# Designing a minibinder for an SMI1/KNR4 family protein

The target is an SMI1/KNR4 family protein from Gammaproteobacteria.

Target sequence: MQKLVDSLKLLFQEYDCEIEPTSNNALNIFRSKANALSVPKDVIEQLIEFYVHFYEVPCLDSLTLHSCDDSQLFEWWGDSEIWLGSRDYYILRWSADKNRFCVGDSSNVSFGEEEEFSCLSESILYLVNVYN

Starting binder: MKIERKIELLKRNIEHTKEKGGEGAEENIKALEEAIDLAENSDLSLEEIKEYVKKKYGEEKQNKHIVYYIMFQLN

In silico complex, binder last:
């Protein structure tokens, strides 16, 4: 997590964007919703660990990470997925079927071509570095 | 973001999808093209376009990512 926090702080600084942590109230609402949906506790805690540092990433160098109260986050819960954000053509989601964070091209015509992570911070770092 | 910029990004993803190719690329391109057509040539709101694209294309496994991308860009 600290490596990701350091990388994103540099990105926010580069774009002259103020960093906002998520409020305790928003975190509590997110935790309650995720628990009610039976999201695994380790996934919830990883997401909360991120949201404690960053409320969102607001399209910095094409990187967007949704806030914990964004309606798009659970738009696809009918398929048991959390859609966390994107960078340019790449999408970050969590899949209950795989129990993995997945990074794939939006033009992903084959589901076997996604990068899979057990660790949220590694999946976001992959997304941050997809063009580097 | 202005609608013209959103349409431009969808058009760039058509070129990206063509360049990448592969199984299901034609169906992904159809979804992108229809979203653009509705945005340019219809009186539908962005919310109505997103709902239409999700309903028409979003049940197919190969389209789920491109439908999310379209809905995200049109947000």
């Amino acid at each position: 997590m600290q490596k990701l926090v350091d990388s994103l702080k540099l990105l926010f600084q580069e774009y002259d964007c103020e960093i906002e942590p998520t409020s305790n109230n928003a975190l509590n609402i997110f935790r309650s919703k995720a628990n009610a949906l039976s999201v695994p506790k380790d996934v919830i805690e990883q997401l909360i660990e991120f949201y404690v540092h960053f409320y969102e990433v607001p399209c910095l160098d094409s990187l967007t990470l949704h806030s914990c109260d964004d309606s798009q986050l659970f738009e696809w819960w009918g398929d048991s997925e959390i859609w966390l954000g994107s960078r340019d053509y790449y999408i970050l989601r969590w899949s209950a079927d795989k129990n993995r964070f997945c990074v794939g091209d939006s033009s992903n015509v084959s589901f076997g071509e996604e990068e899979e992570f057990s660790c949220l911070s590694e999946s976001i770092l992959y997304l941050v570095n997809v063009y580097n | 973001m202005k609608i013209e910029r959103k349409i431009e990004l969808l058009k760039r993803n058509i070129e990206h999808t063509k360049e990448k190719g592969g199984e299901g690329a034609e169906e992904n391109i159809k979804a992108l093209e229809e979203a653009i057509d509705l945005a340019e040539n219809s009186d539908l709101s962005l919310e109505e376009i997103k709902e239409y694209v999700k309903k028409k294309y979003g049940e197919e496994k190969q389209n789920k990512h491109i439908v999310y991308y379209i809905m995200f860009q049109l947000n």

Every structure and binding outcome described here is a computational prediction, not a measurement.

## Helix 4 and the target's aromatic residues

Q: Binder residue K61 rests against target F111. What does the substitution K61M do?

A: It ranks about level with the starting design, which remains the reference, the design to beat. M61 finds no steady partner, suggesting that the original contact matters little.

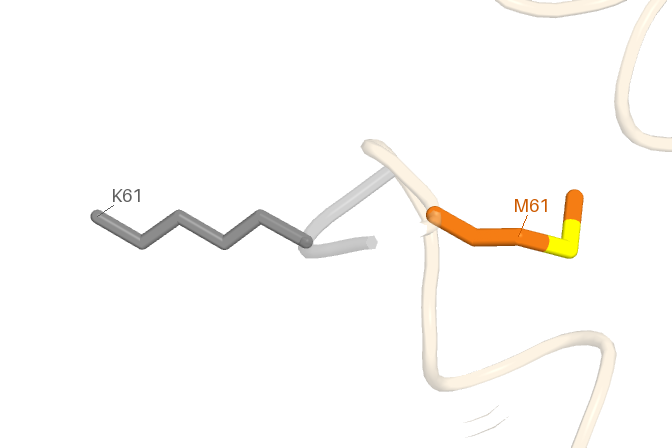
K61M, with the old binder overlaid on the new pose, the old side chain gray and the new orange; target residues, blue in close-ups, are too distant to appear here. Here and below, any dashes link polar atoms that lie close in one sampled model; the description keeps to bonds found in a majority of the models.

Q: Binder Y68 hydrogen-bonds to target H66 and lies against W76, W83 and I91, while binder M71 touches target E75. How do Y68F and M71R fare?

A: The pair ranks lower. R71 forms a salt bridge with target E75, and F68 keeps both tryptophans but loses H66 and I91. The missing hydroxyl may be responsible, though neither substitution is tested alone.

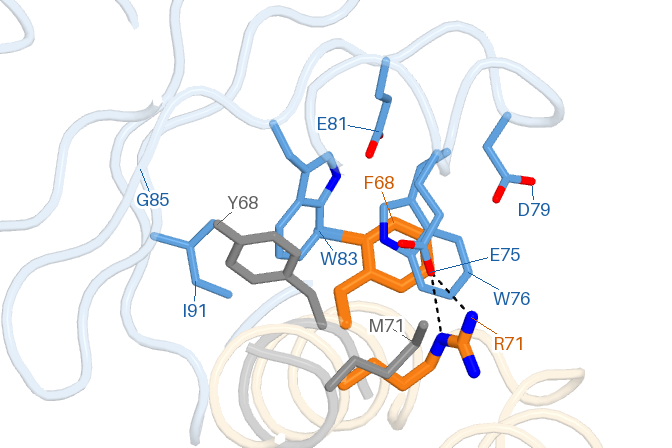
Y68F and M71R near target E75, W76, W83 and I91.

## Helix 1 around target D105

Q: Binder H16 contacts target Y89 and hydrogen-bonds to D105. What happens with H16Y?

A: Predicted binding is essentially unchanged, and the reference stays. Tyrosine makes the same contacts, so the larger ring seems to add little.

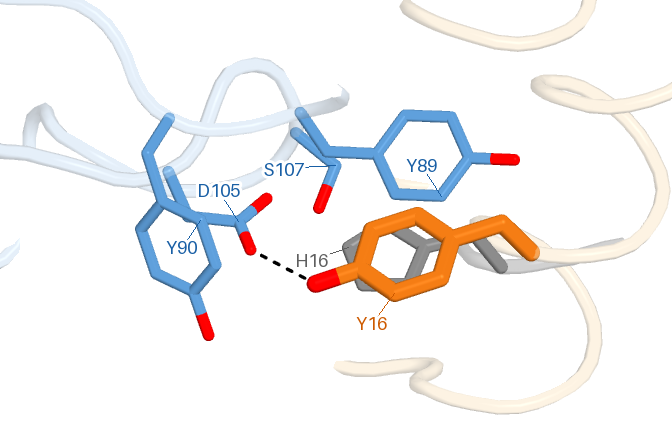
H16Y beside target Y89, D105 and S107.

Q: Binder T17 touches target S107, while binder G21, in a loop, has no steady partner. What about T17K with G21D?

A: The result is a predicted loss. K17 hydrogen-bonds to the backbone of target S106 and S107, and D21 remains unengaged. Binder H16 and K20 lose their packing against target D105, which may outweigh the new bonds.

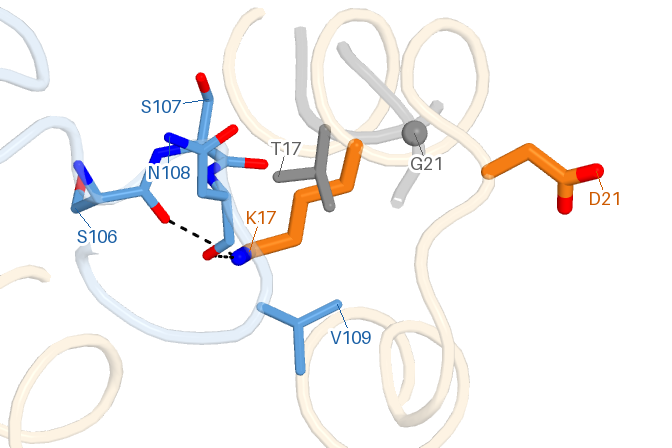
T17K and G21D with target S106, S107, N108 and V109.

## The early turns of helix 4

Q: Binder K64 touches target W76 and W83 and pairs with D79 and E81. Binder H65 contacts target W83, I91 and S106 and hydrogen-bonds to R93 and E114. What follows from K64R and H65P?

A: This design ranks higher and becomes the reference. R64 keeps both tryptophans and the D79 salt bridge, while P65 sits against target W83, S106 and F111. Proline may steady this end of the helix enough to offset the lost hydrogen bonds, but the round cannot separate the two substitutions.

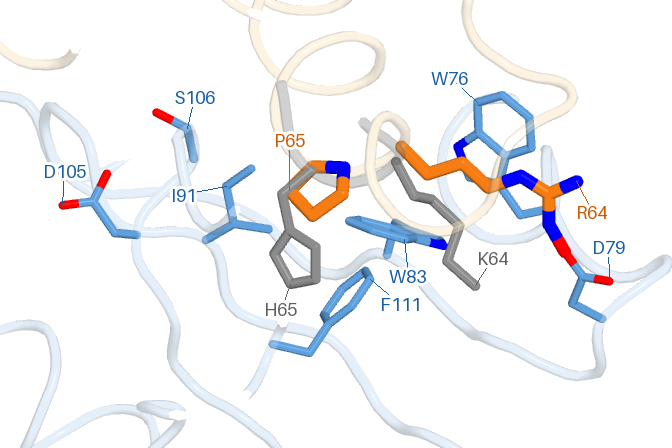
K64R and H65P among target W76, D79, W83, S106 and F111.

## Across helices 1 and 4

Q: Binder R12 grazes target Y89, and binder Y69 leans on target S106. How does R12P with Y69E compare?

A: It is predicted to bind far worse. E69 only skims target D88 and I91, and binder N13 and I66 lose their hydrogen bonds to target S106. Proline could distort helix 1, and D88 could repel the glutamate.

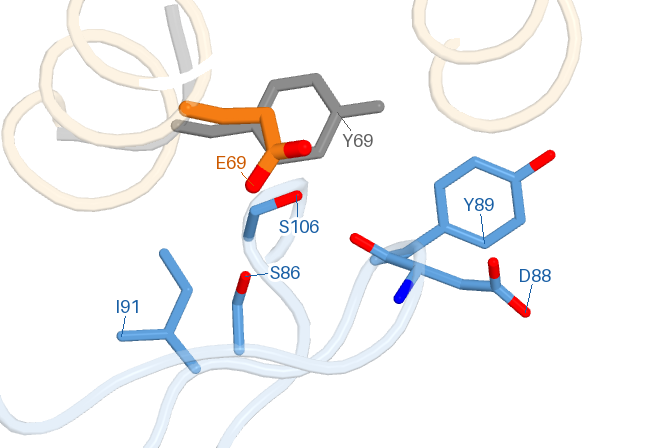
Y69E near target D88, Y89, I91 and S106.

Q: Binder T17 meets target S107, while binder R64 spans target W76, W83 and D79. What do T17S and R64I do?

A: They bring a large predicted loss. S17 hardly reaches its partner, and I64 retains only W83. Short, uncharged isoleucine cannot form the salt bridge, which probably contributes.

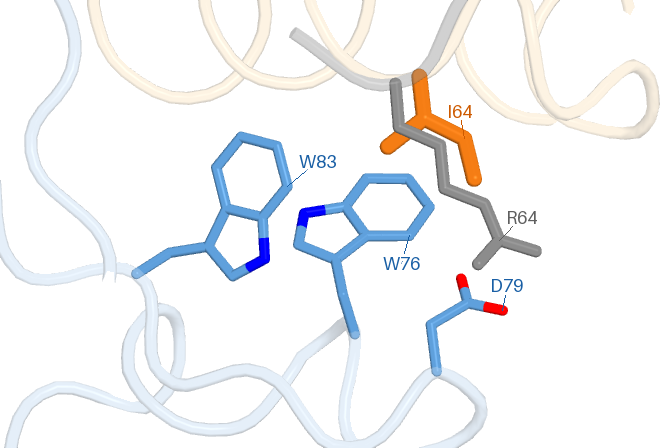
R64I with target W76, D79 and W83.

## The middle and far end of helix 4

Q: Binder M71 lies against target E75 and W76, and binder F72 against target T64 and H66. Where do M71L and F72M land?

A: Together they are predicted to improve binding, and both enter the reference. L71 only brushes target Q72 and W76, while M72 keeps T64 and H66. Binder Y68 gains packing and a hydrogen bond to the backbone of target G85, so the new neighbours may let it seat better.

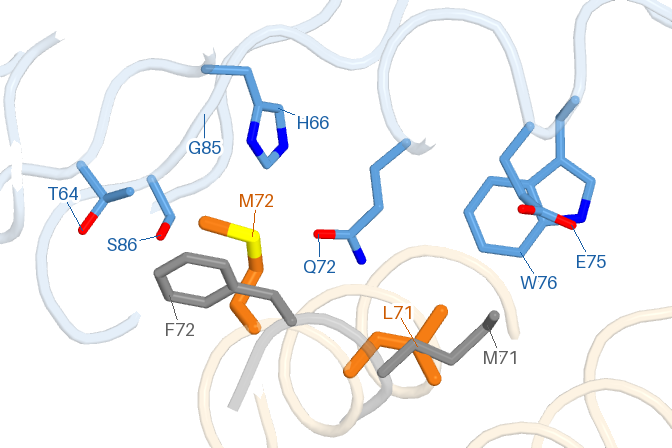
M71L and F72M near target T64, H66, Q72, W76 and G85.

Q: Binder Y69 now touches target Y89 and S106, and binder M72 covers target T64 and H66. What comes of Y69I and M72S?

A: The design ranks far lower. I69 keeps its partners and adds target I91, but S72 makes only glancing contacts, and helix 1 loses bonds to target D105 and S106. Serine may be too small here, though Y69I could share the blame.

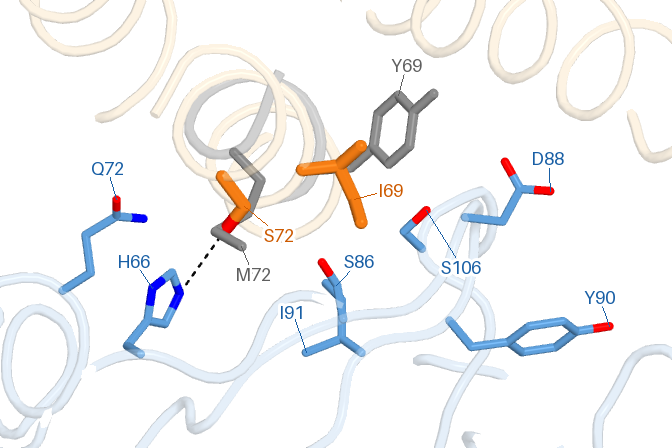
Y69I and M72S with target H66, Q72, I91 and S106.

Q: Binder Y68 hydrogen-bonds to target H66 and G85 amid W76, W83 and I91. Binder N75 hydrogen-bonds to target Q72. What is the effect of Y68L and N75D?

A: They are predicted to impair binding severely. L68 touches only target W83, and D75 puts a negative charge near target D70. Lost packing, lost hydrogen bonds and repulsion are all plausible causes.

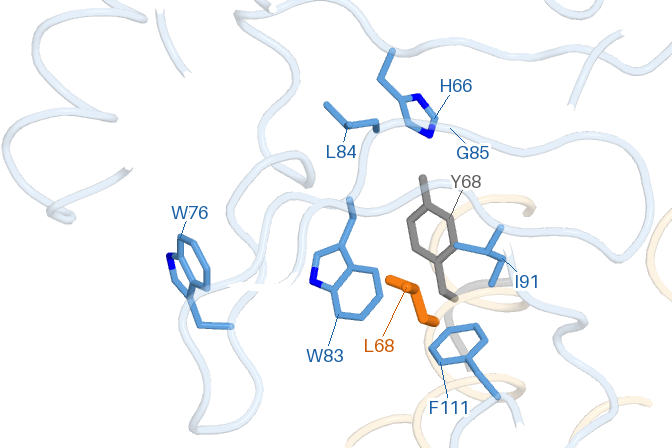
Y68L among target H66, W76, W83, G85 and I91.

## Around target W83

Q: Binder P65 nestles against target W83, S106 and F111. How does P65I fare?

A: It ranks much lower. I65 trades target F111 for I91, and neighbouring binder I66 loses its backbone hydrogen bond to target S106. Proline's backbone shape seems to matter more than added hydrophobic bulk.

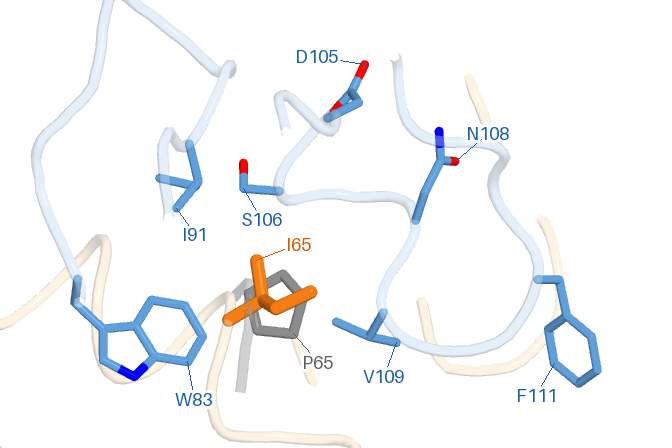
P65I beside target W83, I91, S106 and F111.

Q: Binder Y68 links target H66 and G85 with W76, W83 and I91. What does Y68H do on its own?

A: The predicted loss is large. H68 keeps both tryptophans and hydrogen-bonds to W83, but gives up H66, G85 and I91. The smaller ring probably lacks tyrosine's reach.

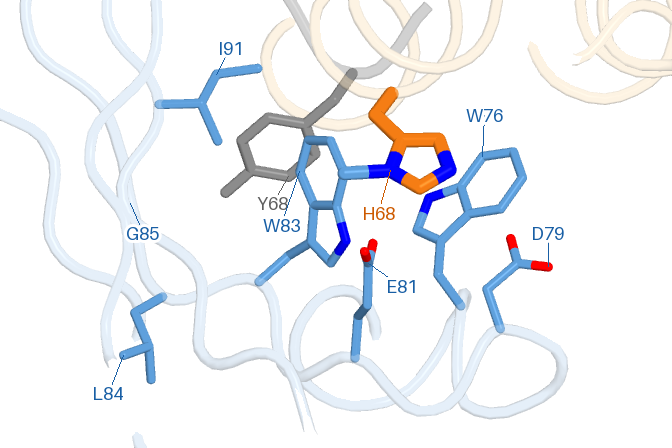
Y68H with target W76, W83, G85 and I91.

Q: Binder R12 lightly touches target Y89, and binder Y68 holds the same network. What about R12E with Y68A?

A: This pair is predicted to bind much worse. E12 sits near the like-charged target D88, and A68 contacts only target W83. Removing the ring likely leaves a gap, and repulsion may add to the cost.

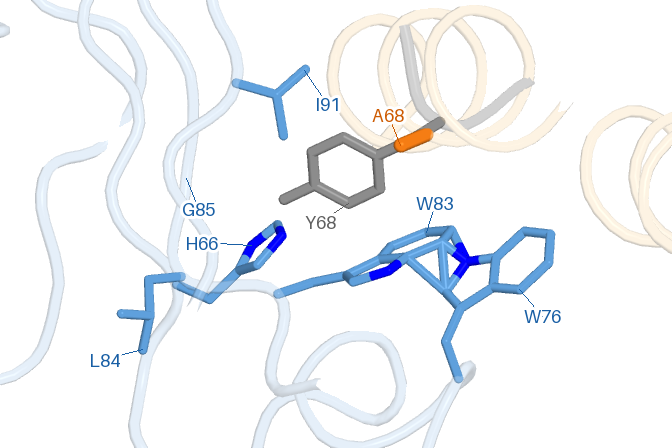
Y68A near target H66, W76, W83 and I91.

## The helix 1 edge

Q: Binder H16 rests on target Y89 and D105, hydrogen-bonding to the latter. What happens with H16R?

A: A large predicted gain makes this the reference. R16 keeps Y89, forms a salt bridge with D105 and hydrogen-bonds to target S107, which binder N13 and K20 now also contact. Since tyrosine made little difference here, positive charge and reach are the likely advantages.

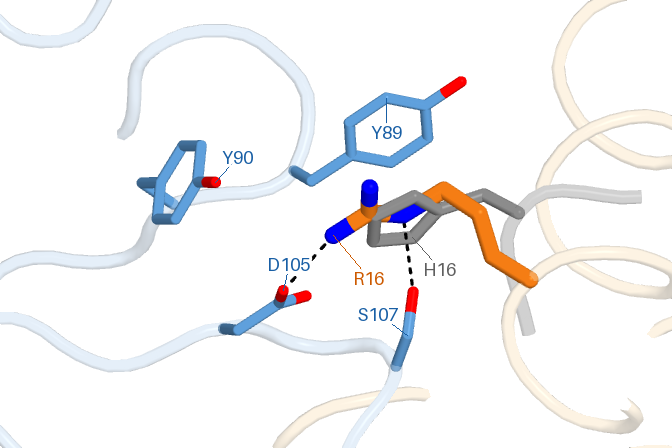
H16R beside target Y89, D105 and S107.

## Helices 3 and 4 near target W76

Q: Binder R64 lies on target W76 and W83 and pairs with D79, while binder I66 now just grazes target S106. How do R64V and I66G compare?

A: They rank far lower. V64 keeps both tryptophans without the salt bridge, and G66 remains in faint contact. As with isoleucine at 64, the missing charge may matter, and glycine could also loosen the helix.

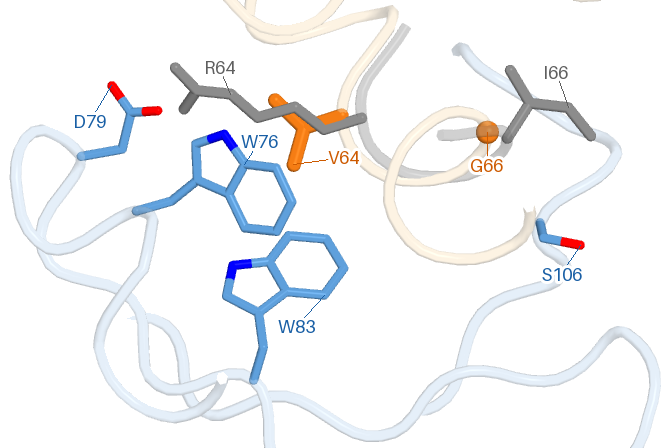
R64V and I66G with target W76, D79, W83 and S106.

Q: Binder K54 forms a salt bridge with target E75. Binder Y68 bonds to target H66 and G85 and touches Q72, W76, W83 and I91. What do K54W and Y68I do?

A: They are predicted to impair binding sharply. W54 exchanges the salt bridge for contact with target W76. I68 retains W76, W83 and I91 but loses the hydrogen bonds, suggesting that hydrophobic contact cannot replace the polar links this pair removes.

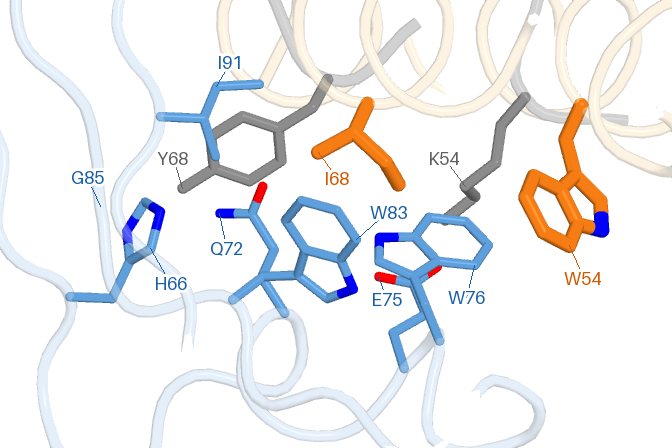
K54W and Y68I near target H66, E75, W76, W83 and I91.

## What this target wants from a binder

The best design carries H16R, K64R, H65P, M71L and F72M. It ranks far higher than the start, and its interface is predicted with confidence.

Final binder: MKIERKIELLKRNIERTKEKGGEGAEENIKALEEAIDLAENSDLSLEEIKEYVKKKYGEEKQNRPIVYYILMQLN

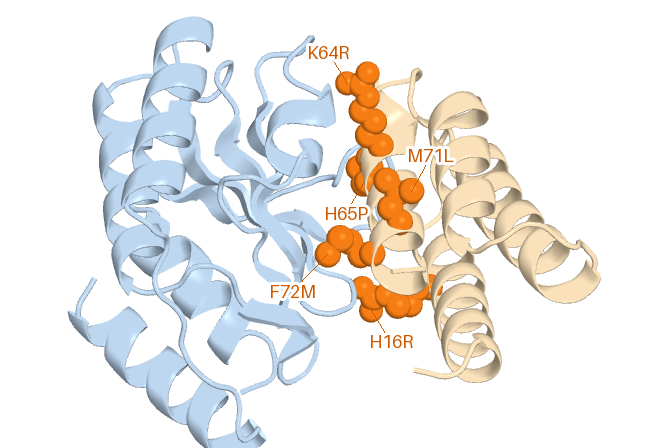
The final complex, with the target pale blue, the binder pale orange and side chains that differ from the start as orange spheres.

On helix 1, the predictions favor arginine at binder position 16, joining binder K20 in pairing with target D105. It is the only gain traced to a single substitution.

On helix 4, they favor tyrosine at 68, with its ring against target W76, W83 and I91 and hydrogen bonds to H66 and G85. Every design replacing it ranks lower, although only histidine is tested alone. At binder position 65, proline is strongly preferred to isoleucine. Paired substitutions suggest, less firmly, a long positive side chain at 64 to reach target D79, and a sizeable hydrophobic one at 72 to cover target T64 and H66.

With the same caution, the predictions argue against acidic side chains near target D70 or D88, giving up the salt bridge to target E75, and placing proline at binder position 12 or glycine at 66, where they may disturb the helices.